The target is a pyrroline-5-carboxylate reductase family protein from an unclassified Streptomyces.

Target sequence: MGVIALFGAGEMGEALLAGLVRSGHEPAGILVVEPRAEHAQRLREEYGITTAPARKAAEPAETVLIVVRPQDVPGLLAAIAPHLRPDCLLVSGRPASRRD

Starting minibinder sequence: MEIRARLRNSVTISLRFDPDENEFELRVNRDGREKERRVRAPRSRDPKDYFKQLKEALEEIAGPDLSPSKIEALALILAIFILLVLA

Co-folded model of the target and the binder:
């Protein structure tokens, strides 16, 4: 079972996490990167996943799911790209159209 | 809504919802060559129903580029994204 590293546990990130767990993906195979300690604690308790620093999540990941703020994406990619597996699948979601 | 996946910067996979046709457009671009597969949106709210259709579509157009485990992971992620957008 491949490791999924989820970067960003805001509203969309947590919804994706909940969906992955509800759909039967093994929580032990999900590493979540959430720097806010209280939020990280709640995610561990609620979903049974592991939280980890960015590098530790990126190194074992077969799939990286990026749901951080758009302004944070370039810095995150620069930080983790050297540590990604050569065949890692990099997934990002964004609205095709937005409403404010 | 657009979801994008990249492998080795040479393969890009994207999913878009077409509300006029009630279909999802799944596209794979590999080194400038593009394949497209349209998948009818099921009426179910169970991500497993979307997963099966997306997995089959991904196997058809991205099978040579993605391992079976990556296809499964991506299909599940896409199914969840679709349900979040439609909800």
């Amino acid at each position: 079972m491949g490791v999924i590293a989820l970067f960003g546990a805001g509203e969309m990130g947590e919804a994706l996490l909940a969906g992955l767990v509800r759909s039967g993906h093994e929580p032990a195979g999900i590493l979540v990167v959430e720097p806010r300690a209280e939020h990280a604690q709640r995610l561990r308790e609620e979903y049974g996943i592991t939280t980890a620093p960015a590098r530790k999540a990126a190194e074992p990941a077969e799939t990286v799911l990026i749901v951080v703020r758009p302004q944070d994406v370039p810095g995150l990619l620069a930080a983790i790209a050297p540590h990604l597996r050569p065949d890692c699948l990099l997934v990002s979601g964004r609205p095709a159209s937005r409403r404010d | 809504m657009e979801i994008r996946a990249r492998l080795r910067n040479s393969v890009t996979i994207s999913l878009r919802f077409d509300p006029d046709e009630n279909e999802f457009e799944l596209r794979v671009n590999r080194d400038g060559r593009e394949k497209e597969r349209r998948v009818r949106a099921p009426r179910s709210r169970d991500p497993k129903d979307y997963f099966k259709q997306l997995k089959e579509a991904l196997e058809e157009i991205a099978g040579p580029d993605l391992s079976p485990s990556k296809i499964e992971a991506l299909a599940l992620i896409l199914a969840i994204f679709i349900l979040l957008v439609l909800a």

All structures and binding effects described here are computed, and none has been measured experimentally.

## Mutant 1

The binder swaps Leu7Lys, Lys70Gln and Leu76Arg are together predicted to boost binding over the starting design, and this mutant becomes the working design. In the binder's second helix, Gln70 gives up the lysine's salt bridges to target Glu62 and Asp87 but hydrogen-bonds to the backbone of both. Binder Arg76 trades packing against target Leu20 for a hydrogen bond to target Ser23, while position 7, on the first strand, stays against target Asp87. The new hydrogen bonds may suit these polar sites, although no swap is tested alone.

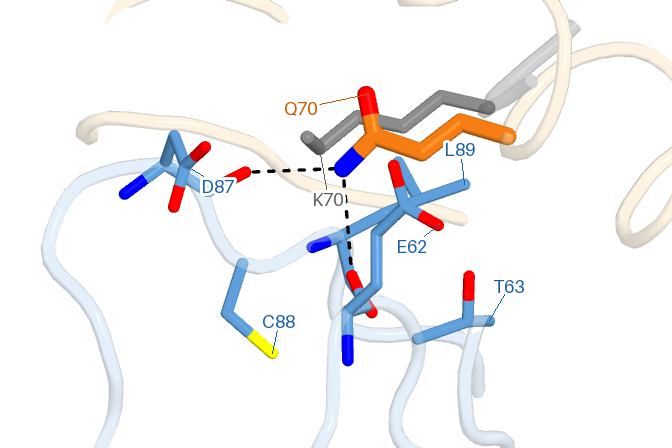
Lys70Gln, with the old side chain in gray, the new one in orange and target residues, including Glu62, Asp87 and Leu89, in blue. In every panel, a dashed line is a polar contact in that particular model; the text follows the consensus of the predictions, so the two can differ.

## Mutant 2

With Arg6Ala, Ser67Ala and Ile77Met, computed binding goes down from that of the working design. Binder Ala6 keeps the backbone hydrogen bond to target Leu90, but loop residue 67 loses its hydrogen bond to target Glu62. Binder Met77 reaches target Leu16 and Val91 as well as Leu65, so broader hydrophobic contact is not enough to carry this combination.

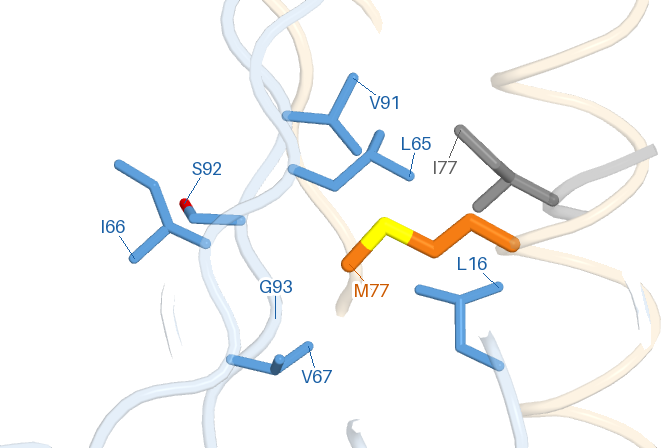
Ile77Met beside target Leu16, Leu65 and Val91.

## Mutant 3

The mutant carrying Ser44Thr and Ile80Val scores above the working design and replaces it. Binder loop position 44 has no stable target contact in either form. In the second helix, Val80 retains target Leu16 and Gly19 but releases Leu20. The smaller side chain may let the binder's first helix settle closer, since its Pro47 now meets target Arg22 and Ser23, and its Lys48 meets the same serine.

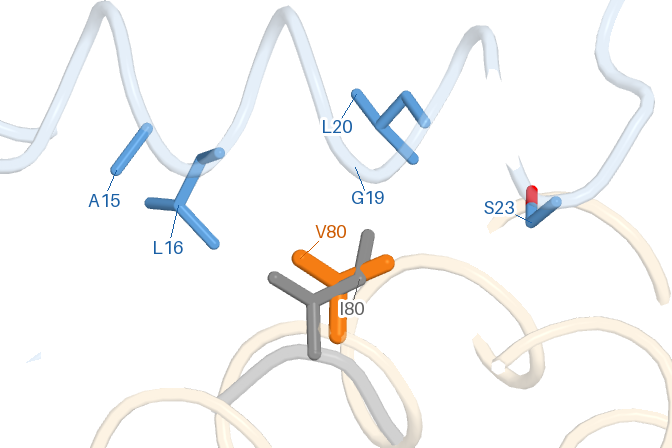
Ile80Val with target Leu16, Gly19 and Leu20.

## Mutant 4

Ile3Pro, Ala73Leu and Leu84Phe are predicted to diminish binding sharply. The binder docks differently, with its Phe84 leaving target Leu16 for Glu11 and Met12, while its Leu73 still rests on target Ile4 and Thr63. Binder position 3 loses its faint contact with target residues 91 to 93. Proline may distort the first strand, or the bulkier helix residues may force the shift.

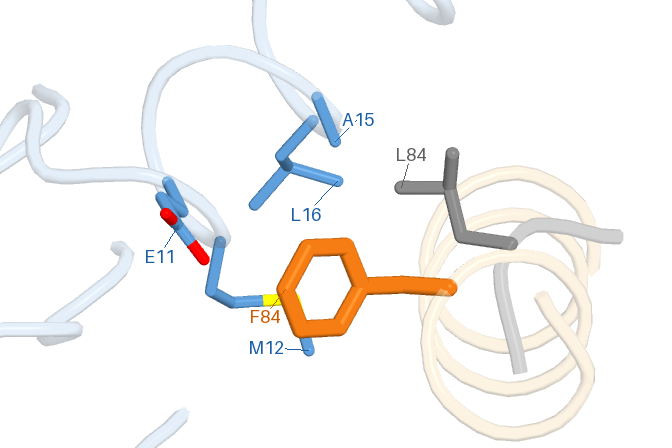
Leu84Phe near target Glu11, Met12, Ala15 and Leu16.

## Mutant 5

Computed binding goes down with Arg6Ser, Lys48Arg and Arg76Gln. In the working design, binder Arg76 hydrogen-bonds to both the side chain and backbone of target Ser23 and lies along target Gly24 and His25. The shorter glutamine keeps only His25, and binder Arg48 merely grazes Ser23. Backbone pairing at binder position 6 survives, which points to a looser hold on the end of the target helix.

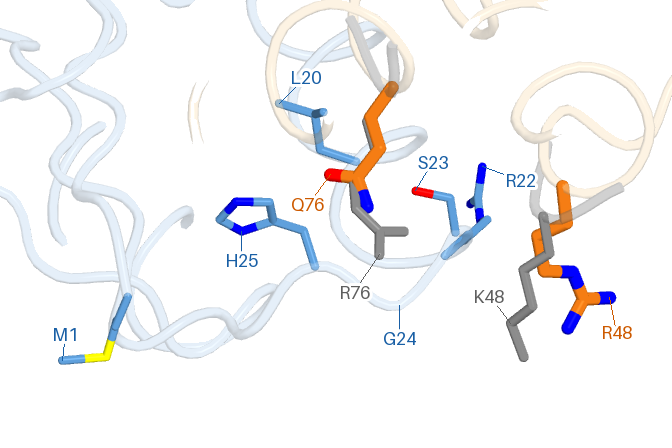
Arg76Gln and Lys48Arg around target Ser23, Gly24 and His25.

## Mutant 6

The combination of Lys7Arg, Gln70Met and Arg76His scores far below the working design. Binder Arg7 gains a salt bridge and a hydrogen bond to target Asp87. However, methionine at binder position 70 cannot reproduce the glutamine's bonds to the target backbone, and binder His76 only brushes target Ser23 and its surroundings. These polar losses probably outweigh the gain.

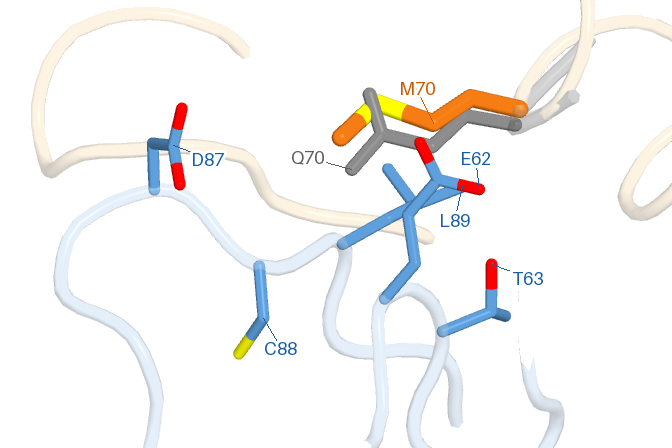
Gln70Met with target Glu62, Asp87 and Leu89.

## Mutant 7

Ala5Gly, Ile77Leu and Phe81Met send computed binding steeply down. Glycine removes the first-strand methyl group that sat against target Leu89 and Val91. Binder Leu77 shifts from target Val91 to Leu20, and binder Leu74 also loses Val91, whereas binder Met81 preserves contact with target Leu16. Poorer packing over the target's sheet is a plausible cause, perhaps compounded by a more flexible binder strand.

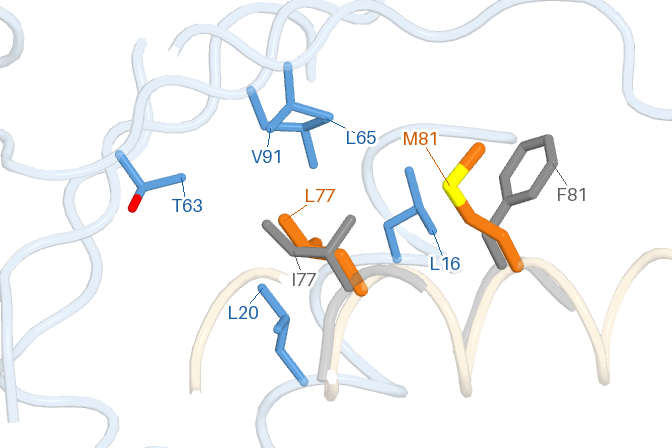
Ile77Leu and Phe81Met among target Leu16, Leu20, Leu65 and Val91.

## Mutant 8

Together, Glu2Asn, Leu74Ile and Arg76Glu are predicted to diminish binding greatly. Binder Asn2 keeps the backbone bond to target Arg94, and binder Ile74 still covers target Leu89 and Val91. The clearest change is at binder position 76, where glutamate bonds to target His25 and abandons Ser23. A negative charge may also be ill suited to the carboxyl end of a target helix.

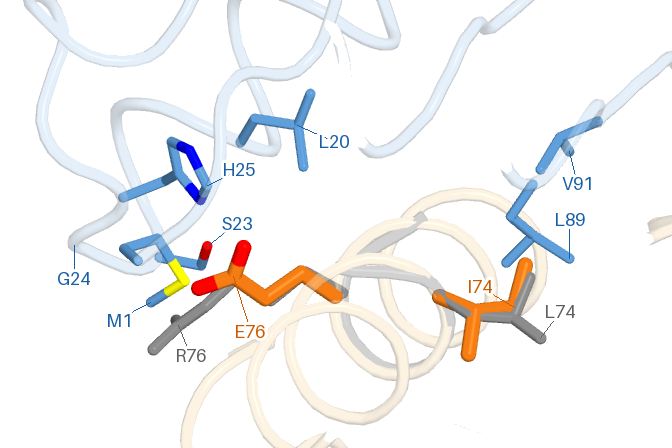
Arg76Glu and Leu74Ile with target Ser23, His25, Leu89 and Val91.

## Mutant 9

With Gln70Arg, Ala73Val and Arg76Gln, the binder scores far below the working design. Its Arg70 forms a salt bridge with target Asp87 but loses the backbone of target Glu62 and the packing against Leu89. Binder Val73, though larger than alanine, only skims target Ile4 and Thr63, and binder Gln76 again lets go of target Ser23. The second helix appears less well seated despite the added charge pair.

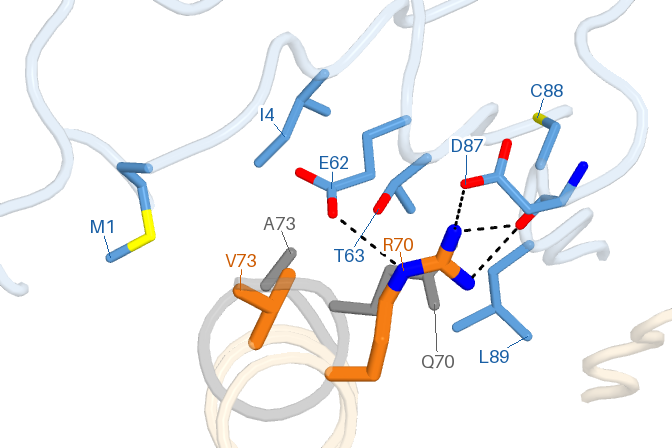
Gln70Arg and Ala73Val near target Ile4, Glu62, Thr63 and Asp87.

## Mutant 10

Computed binding goes far down with Arg8Phe, Ser69His and Leu74Tyr. Binder loop residue 8 loses its salt bridge to target Asp87. Binder His69 keeps a hydrogen bond to target Glu62 and adds target Met1 and Gly2, while binder Tyr74 retains target Leu89 and Val91. The missing salt bridge could contribute, as could placing a bulky, hydroxyl-bearing ring on a nonpolar patch.

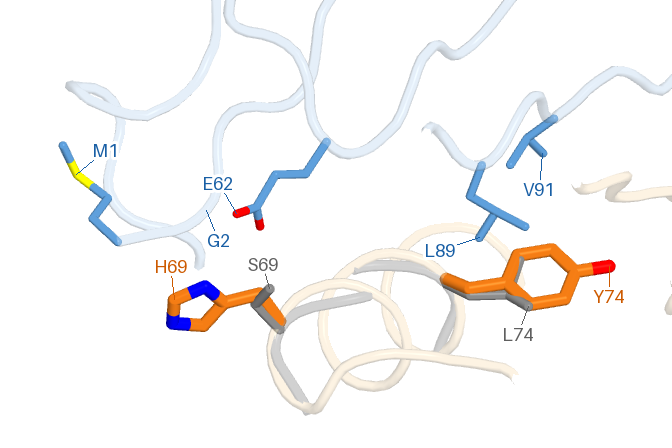
Ser69His and Leu74Tyr with target Met1, Glu62, Leu89 and Val91.

## Mutant 11

The pair Arg8Lys and Ile77Phe scores below the working design. Binder Lys8 keeps the positive charge but lies against target Pro86 without bridging to Asp87. Binder Phe77 extends to target Leu16 and Val67, while binder Pro47 comes away from target Arg22 and Ser23. The ring may gain local packing at the expense of fit elsewhere.

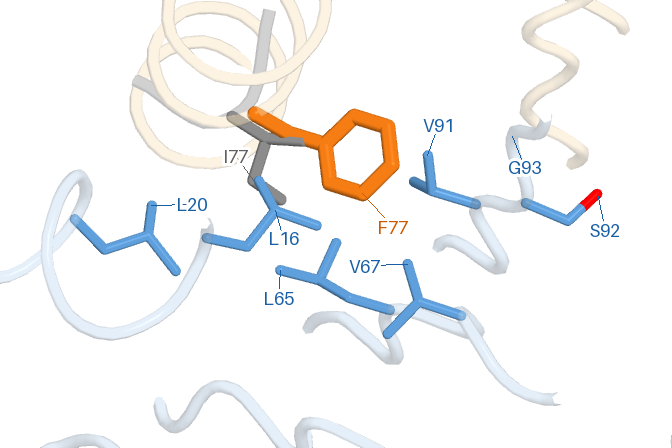
Ile77Phe among target Leu16, Leu65, Val67 and Val91.

## Mutant 12

Ser14Thr, Lys35Arg and Glu56Ala leave computed binding essentially unchanged and are not kept. They lie in the binder's second strand, fourth strand and first helix, respectively. None engages the target consistently before or after the swap, which fits the neutral result.

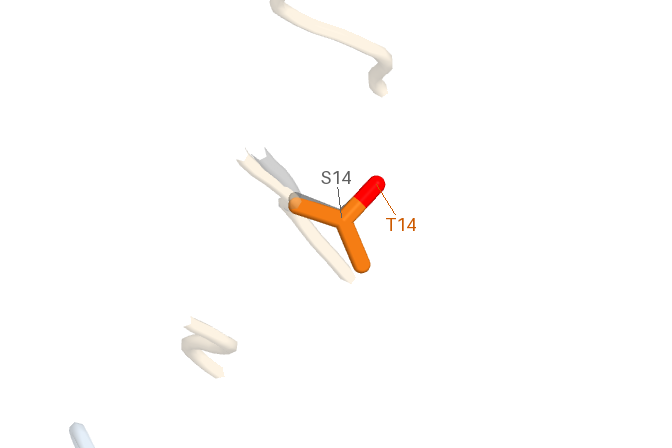
Ser14Thr, with no target residue near enough to show.

## Mutant 13

Pro47Ala with Ala73Tyr is predicted to diminish binding. Binder Tyr73 keeps target Ile4 and Thr63, adds Met1, Leu20 and His25, and hydrogen-bonds to the backbone of target Gly2. Meanwhile, binder Ala47 loses target Arg22 and Ser23, and binder Lys48 also leaves that serine. Detaching the first helix, through either swap, may cost more than the tyrosine supplies.

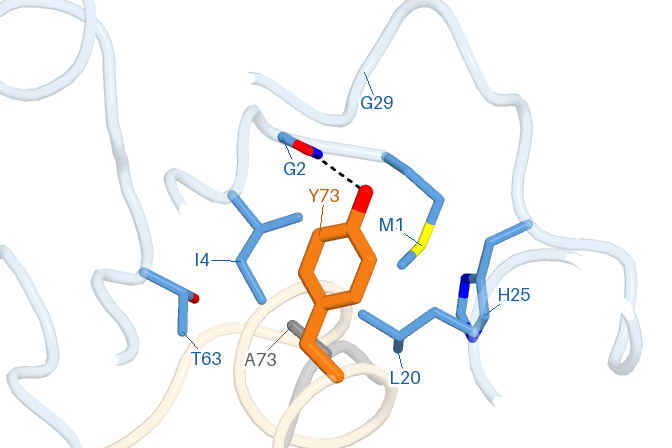
Ala73Tyr with target Gly2, Ile4, Leu20, His25 and Thr63.

## Mutant 14

The mutant with Arg4Asp, Arg8Ile and Arg76Leu scores far below the working design. Aspartate at binder position 4 removes a positive charge close to target Arg94, but the backbone hydrogen bond to target Ser92 disappears too. Binder Ile8 cannot form the salt bridge to target Asp87, nor binder Leu76 the hydrogen bonds to target Ser23. Any relief of repulsion seems small beside these losses.

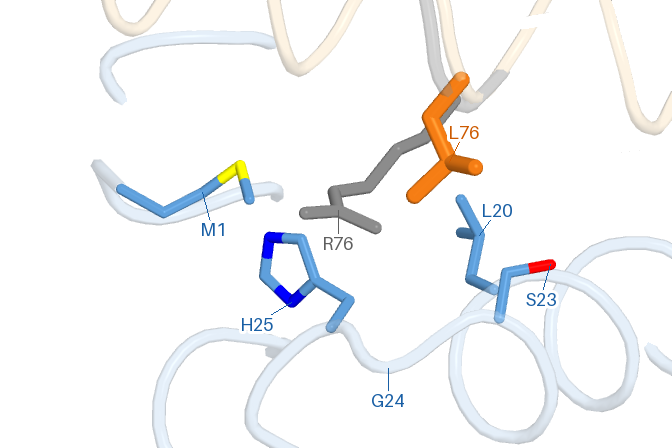
Arg76Leu beside target Leu20, Ser23 and His25.

## Mutant 15

Computed binding goes up with Val39Gly, Pro47Val and Phe81Ala, and all three enter the working design. Binder Val47 preserves the proline's contacts with target Arg22 and Ser23, and position 39, in the fourth strand, has no lasting target contact. Binder Ala81 meets target Pro95, whereas phenylalanine met Leu16. Less bulk there may ease the fit, but the contacts do not clearly explain the gain.

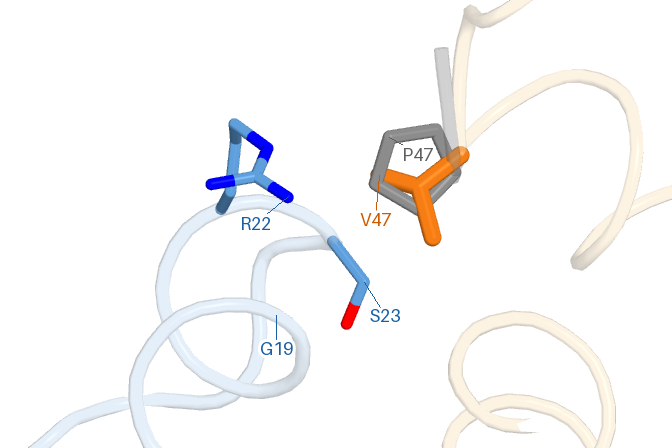
Pro47Val near target Gly19, Arg22 and Ser23.

## Mutant 16

Arg6Glu, Arg33Glu and Arg76Leu together score below the new working design. Binder Glu6 maintains backbone pairing with target Leu90, and binder position 33 stays out of the interface. Binder Leu76 lies against target Leu20 and His25 but forfeits the hydrogen bonds to Ser23. That loss is a likely contributor, although the binder also becomes considerably more negative.

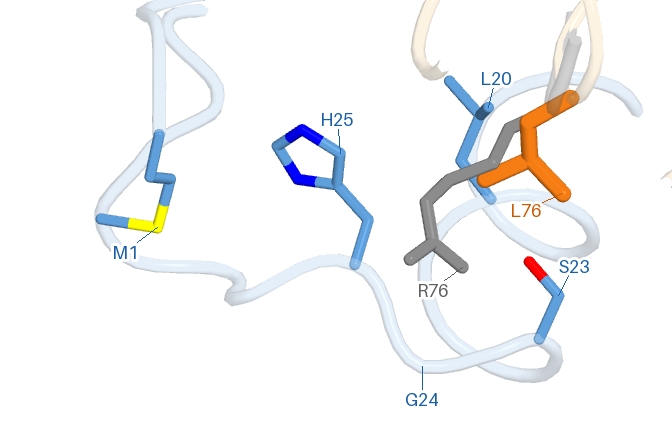
Arg76Leu with target Leu20, Ser23, Gly24 and His25.

## Mutant 17

Arg6Leu, Gln70Gly and Arg76Phe are predicted to diminish binding severely. The backbone bond at binder position 6 again persists. Binder Gly70 has no side chain to reach the backbone of target Glu62 and Asp87, and binder Phe76 makes only glancing contact around target Ser23. Losing both polar attachments of the second helix probably accounts for the size of the drop.

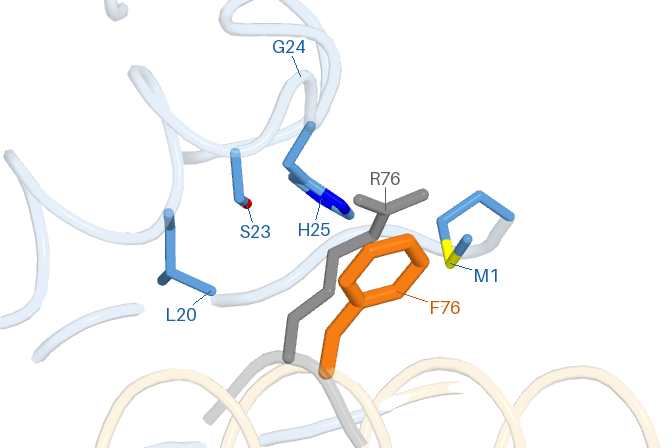
Arg76Phe near target Leu20, Ser23 and His25.

## Mutant 18

With Arg6Ser, Ala57Ile and Val85Ala, the mutant scores about level with the working design, which is retained. Binder Ser6 still pairs with target Leu90 through the backbone, and binder position 57 has no regular target partner. Binder Ala85 loses target Pro95 at no evident cost. The tolerance of Arg6Ser here suggests that the other swaps drove the decline in mutant 5.

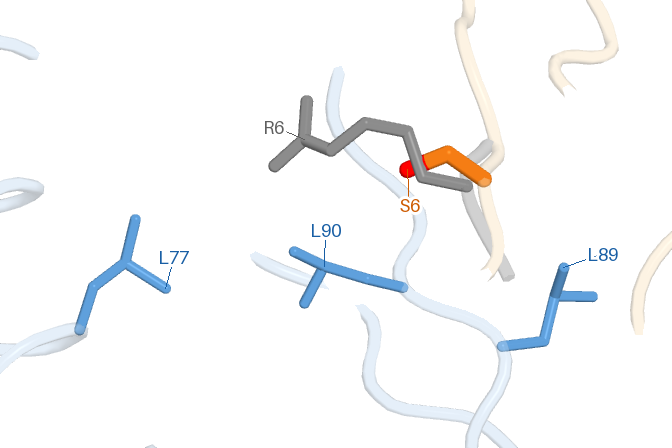
Arg6Ser with target Leu77, Leu89 and Leu90.

## Final design

The best design overall is mutant 15, which scores far above the starting design in computed binding and has a confidently predicted interface. It carries Leu7Lys, Val39Gly, Ser44Thr, Pro47Val, Lys70Gln, Leu76Arg, Ile80Val and Phe81Ala.

Final sequence: MEIRARKRNSVTISLRFDPDENEFELRVNRDGREKERRGRAPRTRDVKDYFKQLKEALEEIAGPDLSPSQIEALARILAVAILLVLA

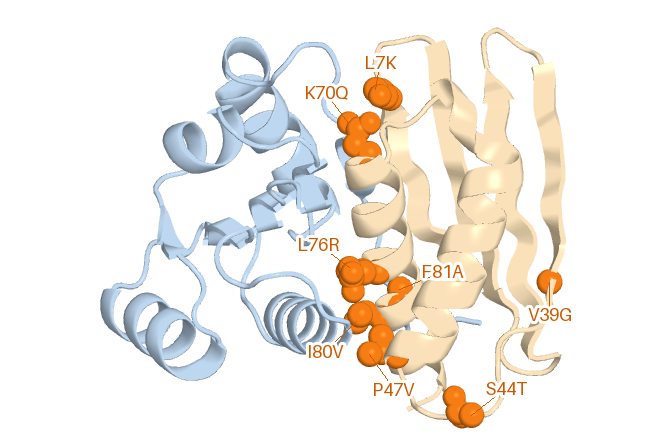
The whole final complex, with the target in pale blue, the binder in pale orange and side chains that differ from the start as orange spheres.

## What the predictions favor

Because the swaps come in groups, preferences at single positions are inferences. The predictions favor a binder strand whose residues 4 and 6 pair with the backbone of target Ser92 and Leu90, with binder Ala5 against target Leu89 and Val91. The pairing at position 6 survives every side chain tried.

On the binder's second helix, they favor small to medium aliphatic residues: Ala73 on target Ile4 and Thr63, Leu74 and Ile77 over target Leu65, Leu89 and Val91, Val80 and Leu84 around target Leu16, and Ala81 by target Pro95. Polar side chains flank this patch. Binder Ser69 bonds to target Glu62, binder Gln70 to the backbone of target Glu62 and Asp87, and binder Arg76 to target Ser23. Arg76 has the most support, since every mutant replacing it scores lower. The predictions also favor keeping binder Arg8, and valine or proline at binder position 47 against target Arg22 and Ser23.

They disfavor proline or glycine in the pairing strand, aromatic rings at binder positions 73, 74, 77 and 84, and extra packing or salt bridges gained at the expense of the hydrogen bonds from binder Gln70 and Arg76.